The target is a VRR-NUC domain-containing protein from a viral metagenome.

Target sequence: MIVKLKISEADWQQTVIELAKLSGWSVAHFRSVRVQRKDGSVYYQTPVQADGSGFVDLILAKEGHSVVFAELKVGRNKPSPEQKAWLELLASCPNSQVFLWYPEDFEDVKWILLGGQNNETGGINHGR

Starting binder sequence: MKKKKYELESENGDKLVVKAEDNKIIYILYNKKTKKEMIHVKKAKKFNVGMIIAYLAVYGEGDWELIKKEE

Computed backbone of the complex, before any changes:
């Protein structure tokens, strides 16, 4: 099912979060925050300590299912090198599922979250 | 939250009205074939159009278009 709307990355994030919650998943969303330096300049940072640079947007968990890690992008945006490194590392972990999802992947997202099988593969999955 | 209203229609003639106000979101889903309405109320402090897409993924059928937007 597709709604004919152009959506921002924030809209896409909320779509996946809301769908996961409606489907009984617990969701943790790691969003960037605005940080202002002393000289007045601004940068954006996900406030995850230690090796947090490039960590995924979402962790999704549901009893009886493999844990899901998801990076969300829109349009022609691609993961940064740090994000790609995290996706590959997480994909190497057993009993996890790792996705790079674009709005064009919505039917796959629905399948995974609403009633898909519990996948035990450790590979990175994406629909682009 | 600011008052917002969205009206959507499916390829099958089903209709969705979404009202966001007063810390809640009201979804009114009309099925053309049965001529019945289904109403869902969700407590929410914020509204985002992705919530409509997710709602229709669960409760709707077919493809949908935005017909009217009031903010």
């Amino acid at each position: 099912m597709i709604v004919k709307l152009k959506i921002s990355e924030a809209d896409w994030q909320q779509t996946v979060i809301e769908l996961a919650k409606l489907s009984g998943w617990s969701v943790a969303h790691f969003r960037s925050v605005r940080v202002q330096r002393k000289d007045g300049s601004v940068y954006y940072q996900t406030p995850v300590q230690a090796d947090g640079s490039g960590f995924v947007d979402l962790i999704l968990a549901k009893e009886g299912h493999s844990v899901v890690f998801a990076e969300l992008k829109v349009g022609r945006n691609k993961p940064s090198p740090e994000q790609k490194a995290w996706l590959e590392l997480l994909a190497s972990c057993p009993n996890s599922q790792v996705f790079l999802w674009y709005p064009e992947d919505f039917e796959d997202v629905k399948w995974i979250l609403l009633g898909g099988q519990n996948n035990e593969t450790g590979g990175i999955n994406h629909g682009r | 939250m600011k008052k917002k209203k969205y009206e959507l229609e499916s390829e099958n003639g089903d209709k969705l009205v979404v009202k966001a106000e007063d810390n809640k979101i009201i979804y009114i889903l009309y099925n053309k074939k049965t001529k019945k309405e289904m109403i869902h109320v969700k407590k929410a402090k914020k509204f985002n159009v992705g919530m409509i897409i997710a709602y229709l993924a669960v409760y709707g059928e077919g493809d949908w278009e935005l017909i009217k937007k009031e903010e």

However plausible they seem, all structures and binding effects here are computed predictions, not measurements.

When W64D is applied to the starting design, contact with the target is predicted to weaken. W64, on the binder's fifth strand, forms backbone hydrogen bonds with target I2 and K4, whereas the variant has no reliable binding position. Aspartate has the same backbone groups but is small, charged and poor at forming strands, so it may undermine this pairing indirectly.

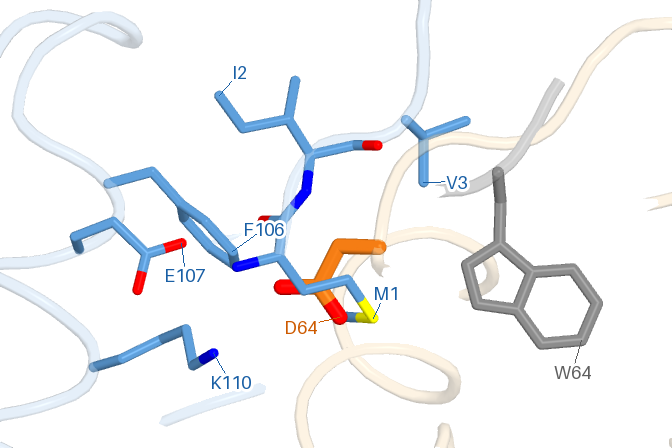
W64D near target I2, V3 and F106, with the variant laid onto the earlier design's pose, the old side chain gray, the new one orange and target residues blue. Throughout, dashed lines are the polar contacts of just the one model drawn; the description keeps to bonds found in a majority of the models.

Taken on its own, N48K appears to disfavor predicted binding strongly. N48, in the loop before the binder's first helix, hydrogen-bonds to target D11 and rests against D11 and Q14. Lysine might seem a natural partner for aspartate, yet the variant cannot be placed with confidence. The short, neutral amide probably offers a fit that a long, charged chain cannot reproduce.

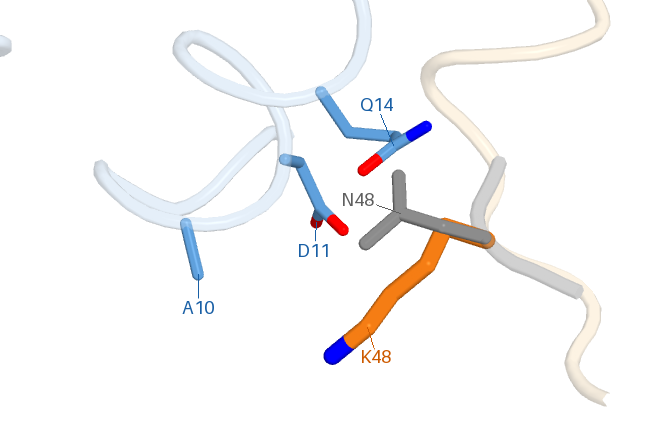
N48K beside target A10, D11 and Q14.

With G50N+E65Y, the binder likely ranks far below the best design so far, still the starting one, in predicted binding. Binder G50, in the first helix, only grazes target D11 and T15, while E65, on the fifth strand, has no lasting target contact. No dependable complex emerges. Asparagine may crowd the place where the helix meets the target, though the two changes cannot be separated.

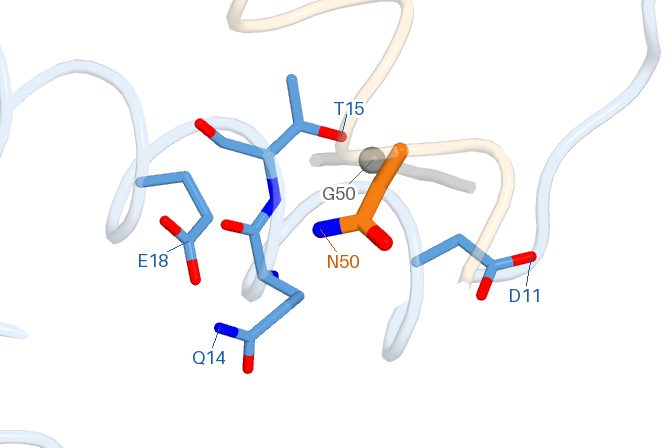
G50N with target D11, Q14, T15 and E18.

When I53K+E65R is applied, modelled contact with the target weakens sharply. I53, on the binder's helix, nestles against target V3, T15 and F106, and after the change the binder's placement is uncertain. Burying a charge in this largely nonpolar patch would be costly, which makes I53K the likelier cause, but a contribution from E65R is not excluded.

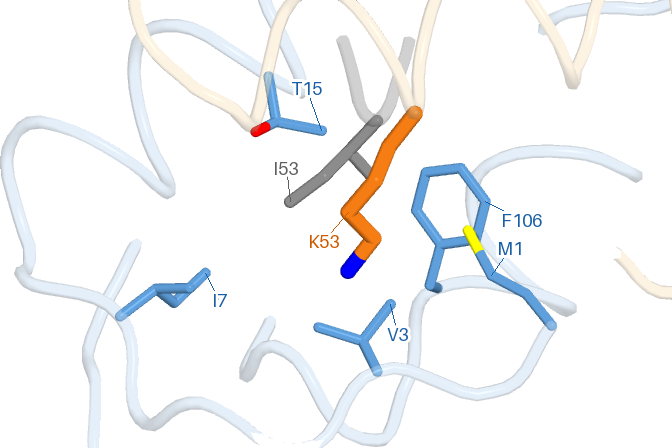
I53K among target V3, I7, T15 and F106.

By itself, G50K appears highly unfavorable for predicted binding. The glycine's light touch on target D11 and T15 gives way to a model with no settled arrangement, despite the acidic residues nearby. Glycine's sparse contacts need not mean spare room: the helix may lie so close to the target that a side chain cannot fit.

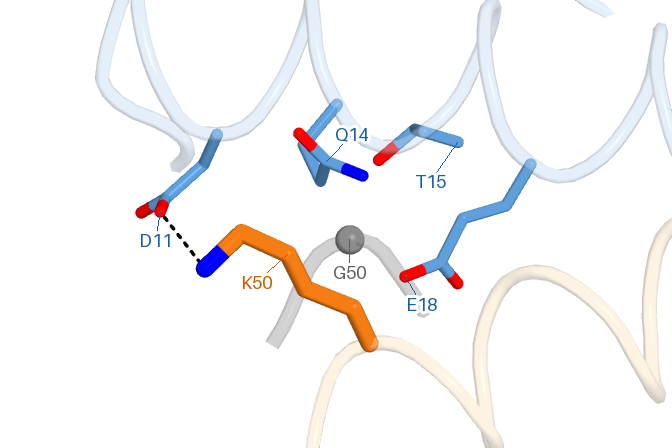
G50K facing target D11, Q14, T15 and E18.

With V49L+G50L, the binder is expected to rank well below the best design so far, by a large margin. Binder V49 leans on target D11 early in the helix, and with both leucines present no convincing pose is found. Crowding at position 50 would explain why a nonpolar residue fares like the polar ones, although V49L may share the blame.

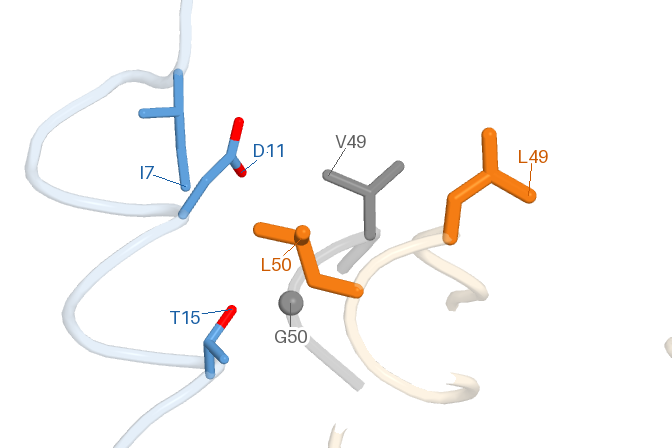
V49L+G50L near target I7, D11 and T15.

When A54M+G62I is applied, predicted contact with the target weakens greatly. A54, on the binder's helix, fits against target E18 and L19, and loop residue G62 just brushes target I2. The variant has no trustworthy position on the target. Methionine may overfill a space suited to a methyl group, or branched isoleucine may restrict a loop that needs glycine's flexibility.

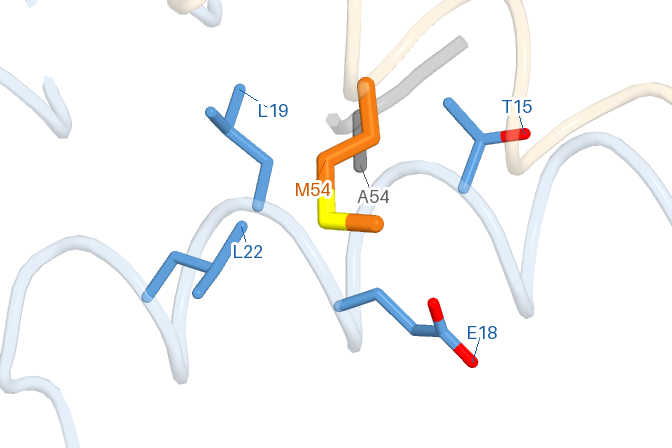
A54M with target T15, E18, L19 and L22.

Taken as a pair, N48D+L56Y appears to disfavor computed binding heavily, leaving the pose unresolved. Aspartate keeps the size of binder N48 but replaces its hydrogen-bond donor with a negative charge beside target D11, a plausible source of repulsion. Tyrosine also adds bulk to the binder's helix where L56 hardly reaches target V3, so neither change can be singled out.

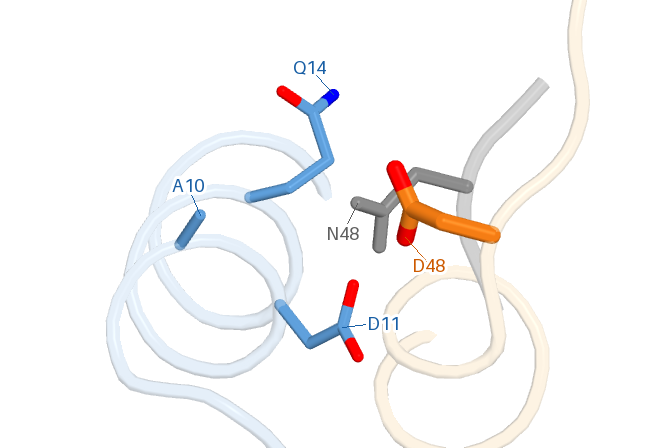
N48D beside target A10, D11 and Q14.

With W64Y, the binder likely ranks alongside the best design so far in predicted binding. Y64 keeps the backbone hydrogen bond to target I2 but not the one to K4, while binder L8 gains contact with target V3 and binder L56 with I2. Set beside W64D, this suggests that either aromatic residue can support the strand. The change is not carried forward.

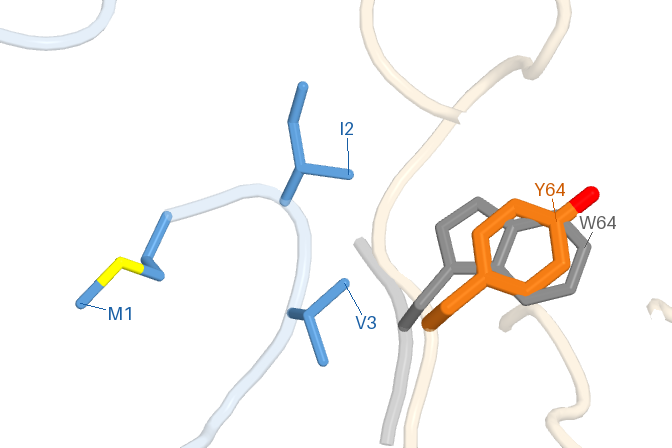
W64Y next to target M1, I2 and V3.

When N48R+G62A is applied, contact with the target is expected to weaken severely. Neither binder N48's hydrogen bond to target D11 nor G62's faint contact with target I2 has a dependable counterpart, since the pose is in doubt. Arginine may be too long for the site, as lysine seems to be, though alanine could also stiffen the loop at 62.

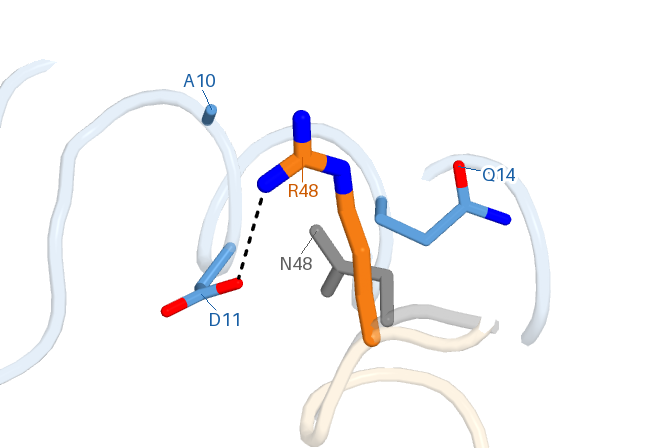
N48R with target A10, D11 and Q14.

Taken on its own, A57G appears to favor predicted binding. A57, on the binder's helix, sits against target F106 and K110, whereas G57 makes a hydrogen bond from its backbone to K110. Binder G50 also gains a backbone hydrogen bond to target T15, and binder I53 reaches target I7. Removing a methyl group perhaps lets the helix settle closer, outweighing glycine's usual cost to helix stability. This becomes the best design so far.

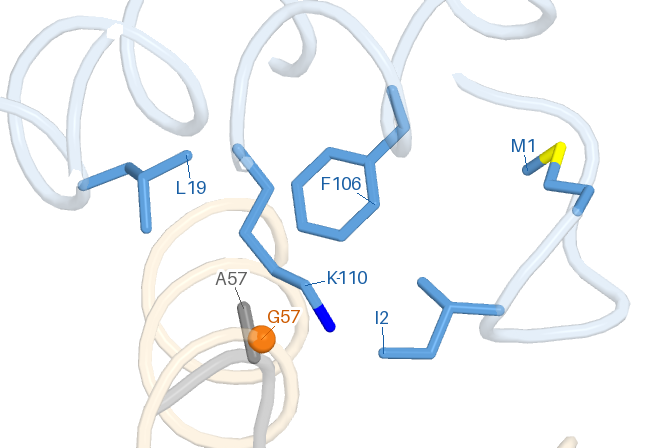
A57G near target L19, F106 and K110.

With K15I+M51F added, the binder likely ranks above the best design so far in modelled binding. Position 15, on the binder's second strand, has no sustained target contact before or after. On the helix, F51 lies against target Q14 and E18 as M51 does, and binder N48 gains a hydrogen bond to the backbone of target A10. A rigid ring may cover those side chains better, or isoleucine may steady the binder's strand. The credit cannot be divided, and both changes are kept.

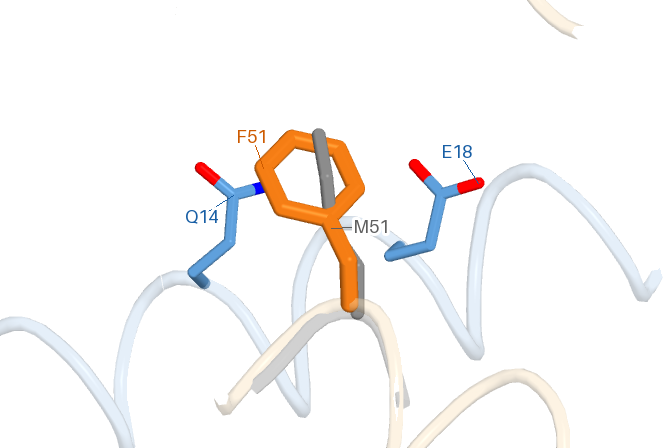
M51F alongside target Q14 and E18.

When L8Y+G50Y is applied, predicted contact with the target falls off steeply. L8, on the binder's first strand, has no persistent target contact at this stage, but binder G50 now hydrogen-bonds through its backbone to target T15. The variant finds no credible docking position. A bulky ring at 50 would plausibly block that close approach, though the effect of L8Y is unknown.

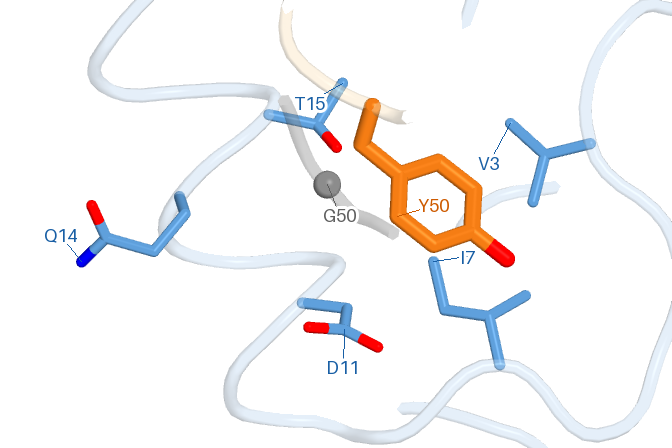
G50Y among target I7, D11, Q14 and T15.

Taken together, G50A+L56M appears to disfavor predicted binding strongly. Binder A50 touches target Q14 and T15 in place of glycine's backbone hydrogen bond, and binder M56 presses on target I2, which L56 only skims. However, binder N48 loses its hydrogen bond to target A10, and both N48 and V49 lose their packing against target D11. Even a methyl group may lever the start of the helix away, although L56M could contribute.

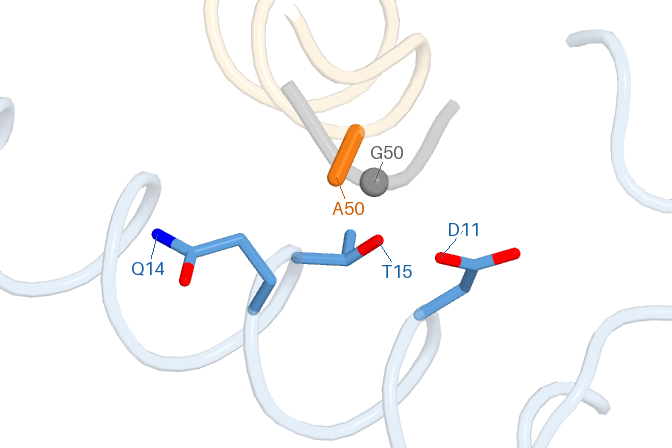
G50A with target D11, Q14 and T15.

With K5R+K32P, the binder likely ranks above the best design so far in computed binding. Neither binder position, 5 on the first strand or 32 in a loop, holds a target contact before or after. Elsewhere, binder D63 gains packing against target V3, and binder W64 gains backbone hydrogen bonding with it. The hydrogen bonds from binder N48 to target A10 and from G50 to T15 disappear, as does F51's contact with Q14. Proline may stiffen its loop, but these mixed shifts do not explain the gain. Both changes are carried forward.

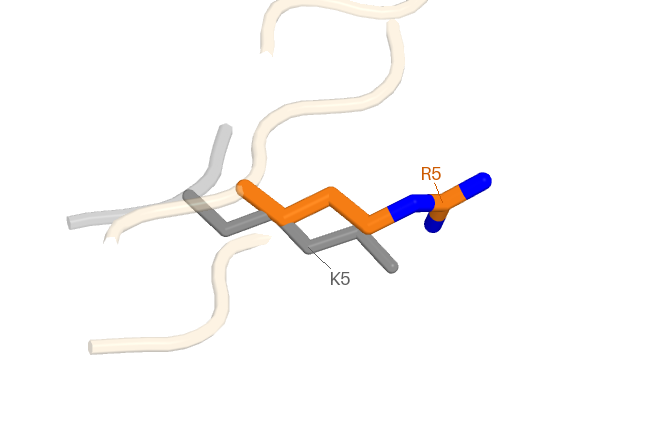
K5R, with no target residue close enough to be drawn.

When G57M is applied, the binder's predicted hold on the target weakens dramatically. By now binder G57 is only lightly in touch with target F106, K110 and L114. M57 packs against target I2, L19, F106 and K110 and hydrogen-bonds through its backbone to K110, and the contacts lost in the previous step return. Yet binder I53 loses target I2 and F106, and binder L8 loses I2. Methionine may displace useful packing by its neighbors, consistent with the preference for glycine over alanine here.

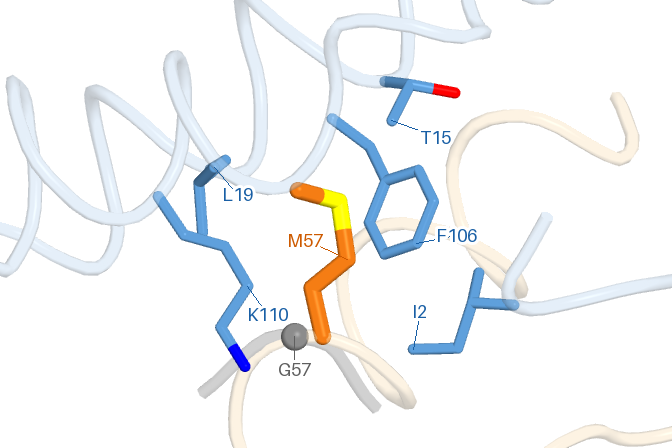
G57M among target I2, L19, F106 and K110.

The best design overall carries K5R+K15I+K32P+M51F+A57G. It ranks far above the start in predicted binding, and its interface is modelled with confidence.

Final binder sequence: MKKKRYELESENGDILVVKAEDNKIIYILYNPKTKKEMIHVKKAKKFNVGFIIAYLGVYGEGDWELIKKEE

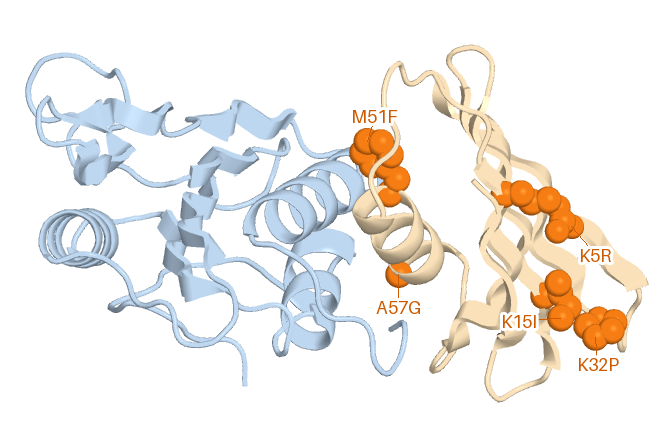
The whole final complex, with the target pale blue, the binder pale orange and side chains that differ from the start as orange spheres.

The predictions favor a binder that lays a helix closely against the target surface running from D11 to L22. At one end, binder N48 offers a short, neutral hydrogen-bond donor to target D11, with V49 packed beside it. Nonpolar I53 meets target M1, I2, I7, T15 and F106, small A54 fits against E18 and L19, and V58 covers L22. Target E18 also takes a salt bridge from binder K42 and packing from F51, though the ring's benefit is not isolated. Glycine is favored at binder positions 50 and 57, apparently because it leaves room for a close fit.

The target's N-terminus supplies a further anchor. Binder G62 pairs through its backbone with target M1, and W64 with M1 and V3, while binder L8 and L56 pack against target I2 and D63 against V3. Either tryptophan or tyrosine appears to suit position 64.

The predictions argue most directly against lysine at binder positions 48 and 50, methionine at 57 and aspartate at 64. Paired changes also warn, less conclusively, against other side chains at 50, any charge at 48 or 53, and added bulk at 54 or 62. On this target, a larger side chain can make more contacts and still lower predicted binding.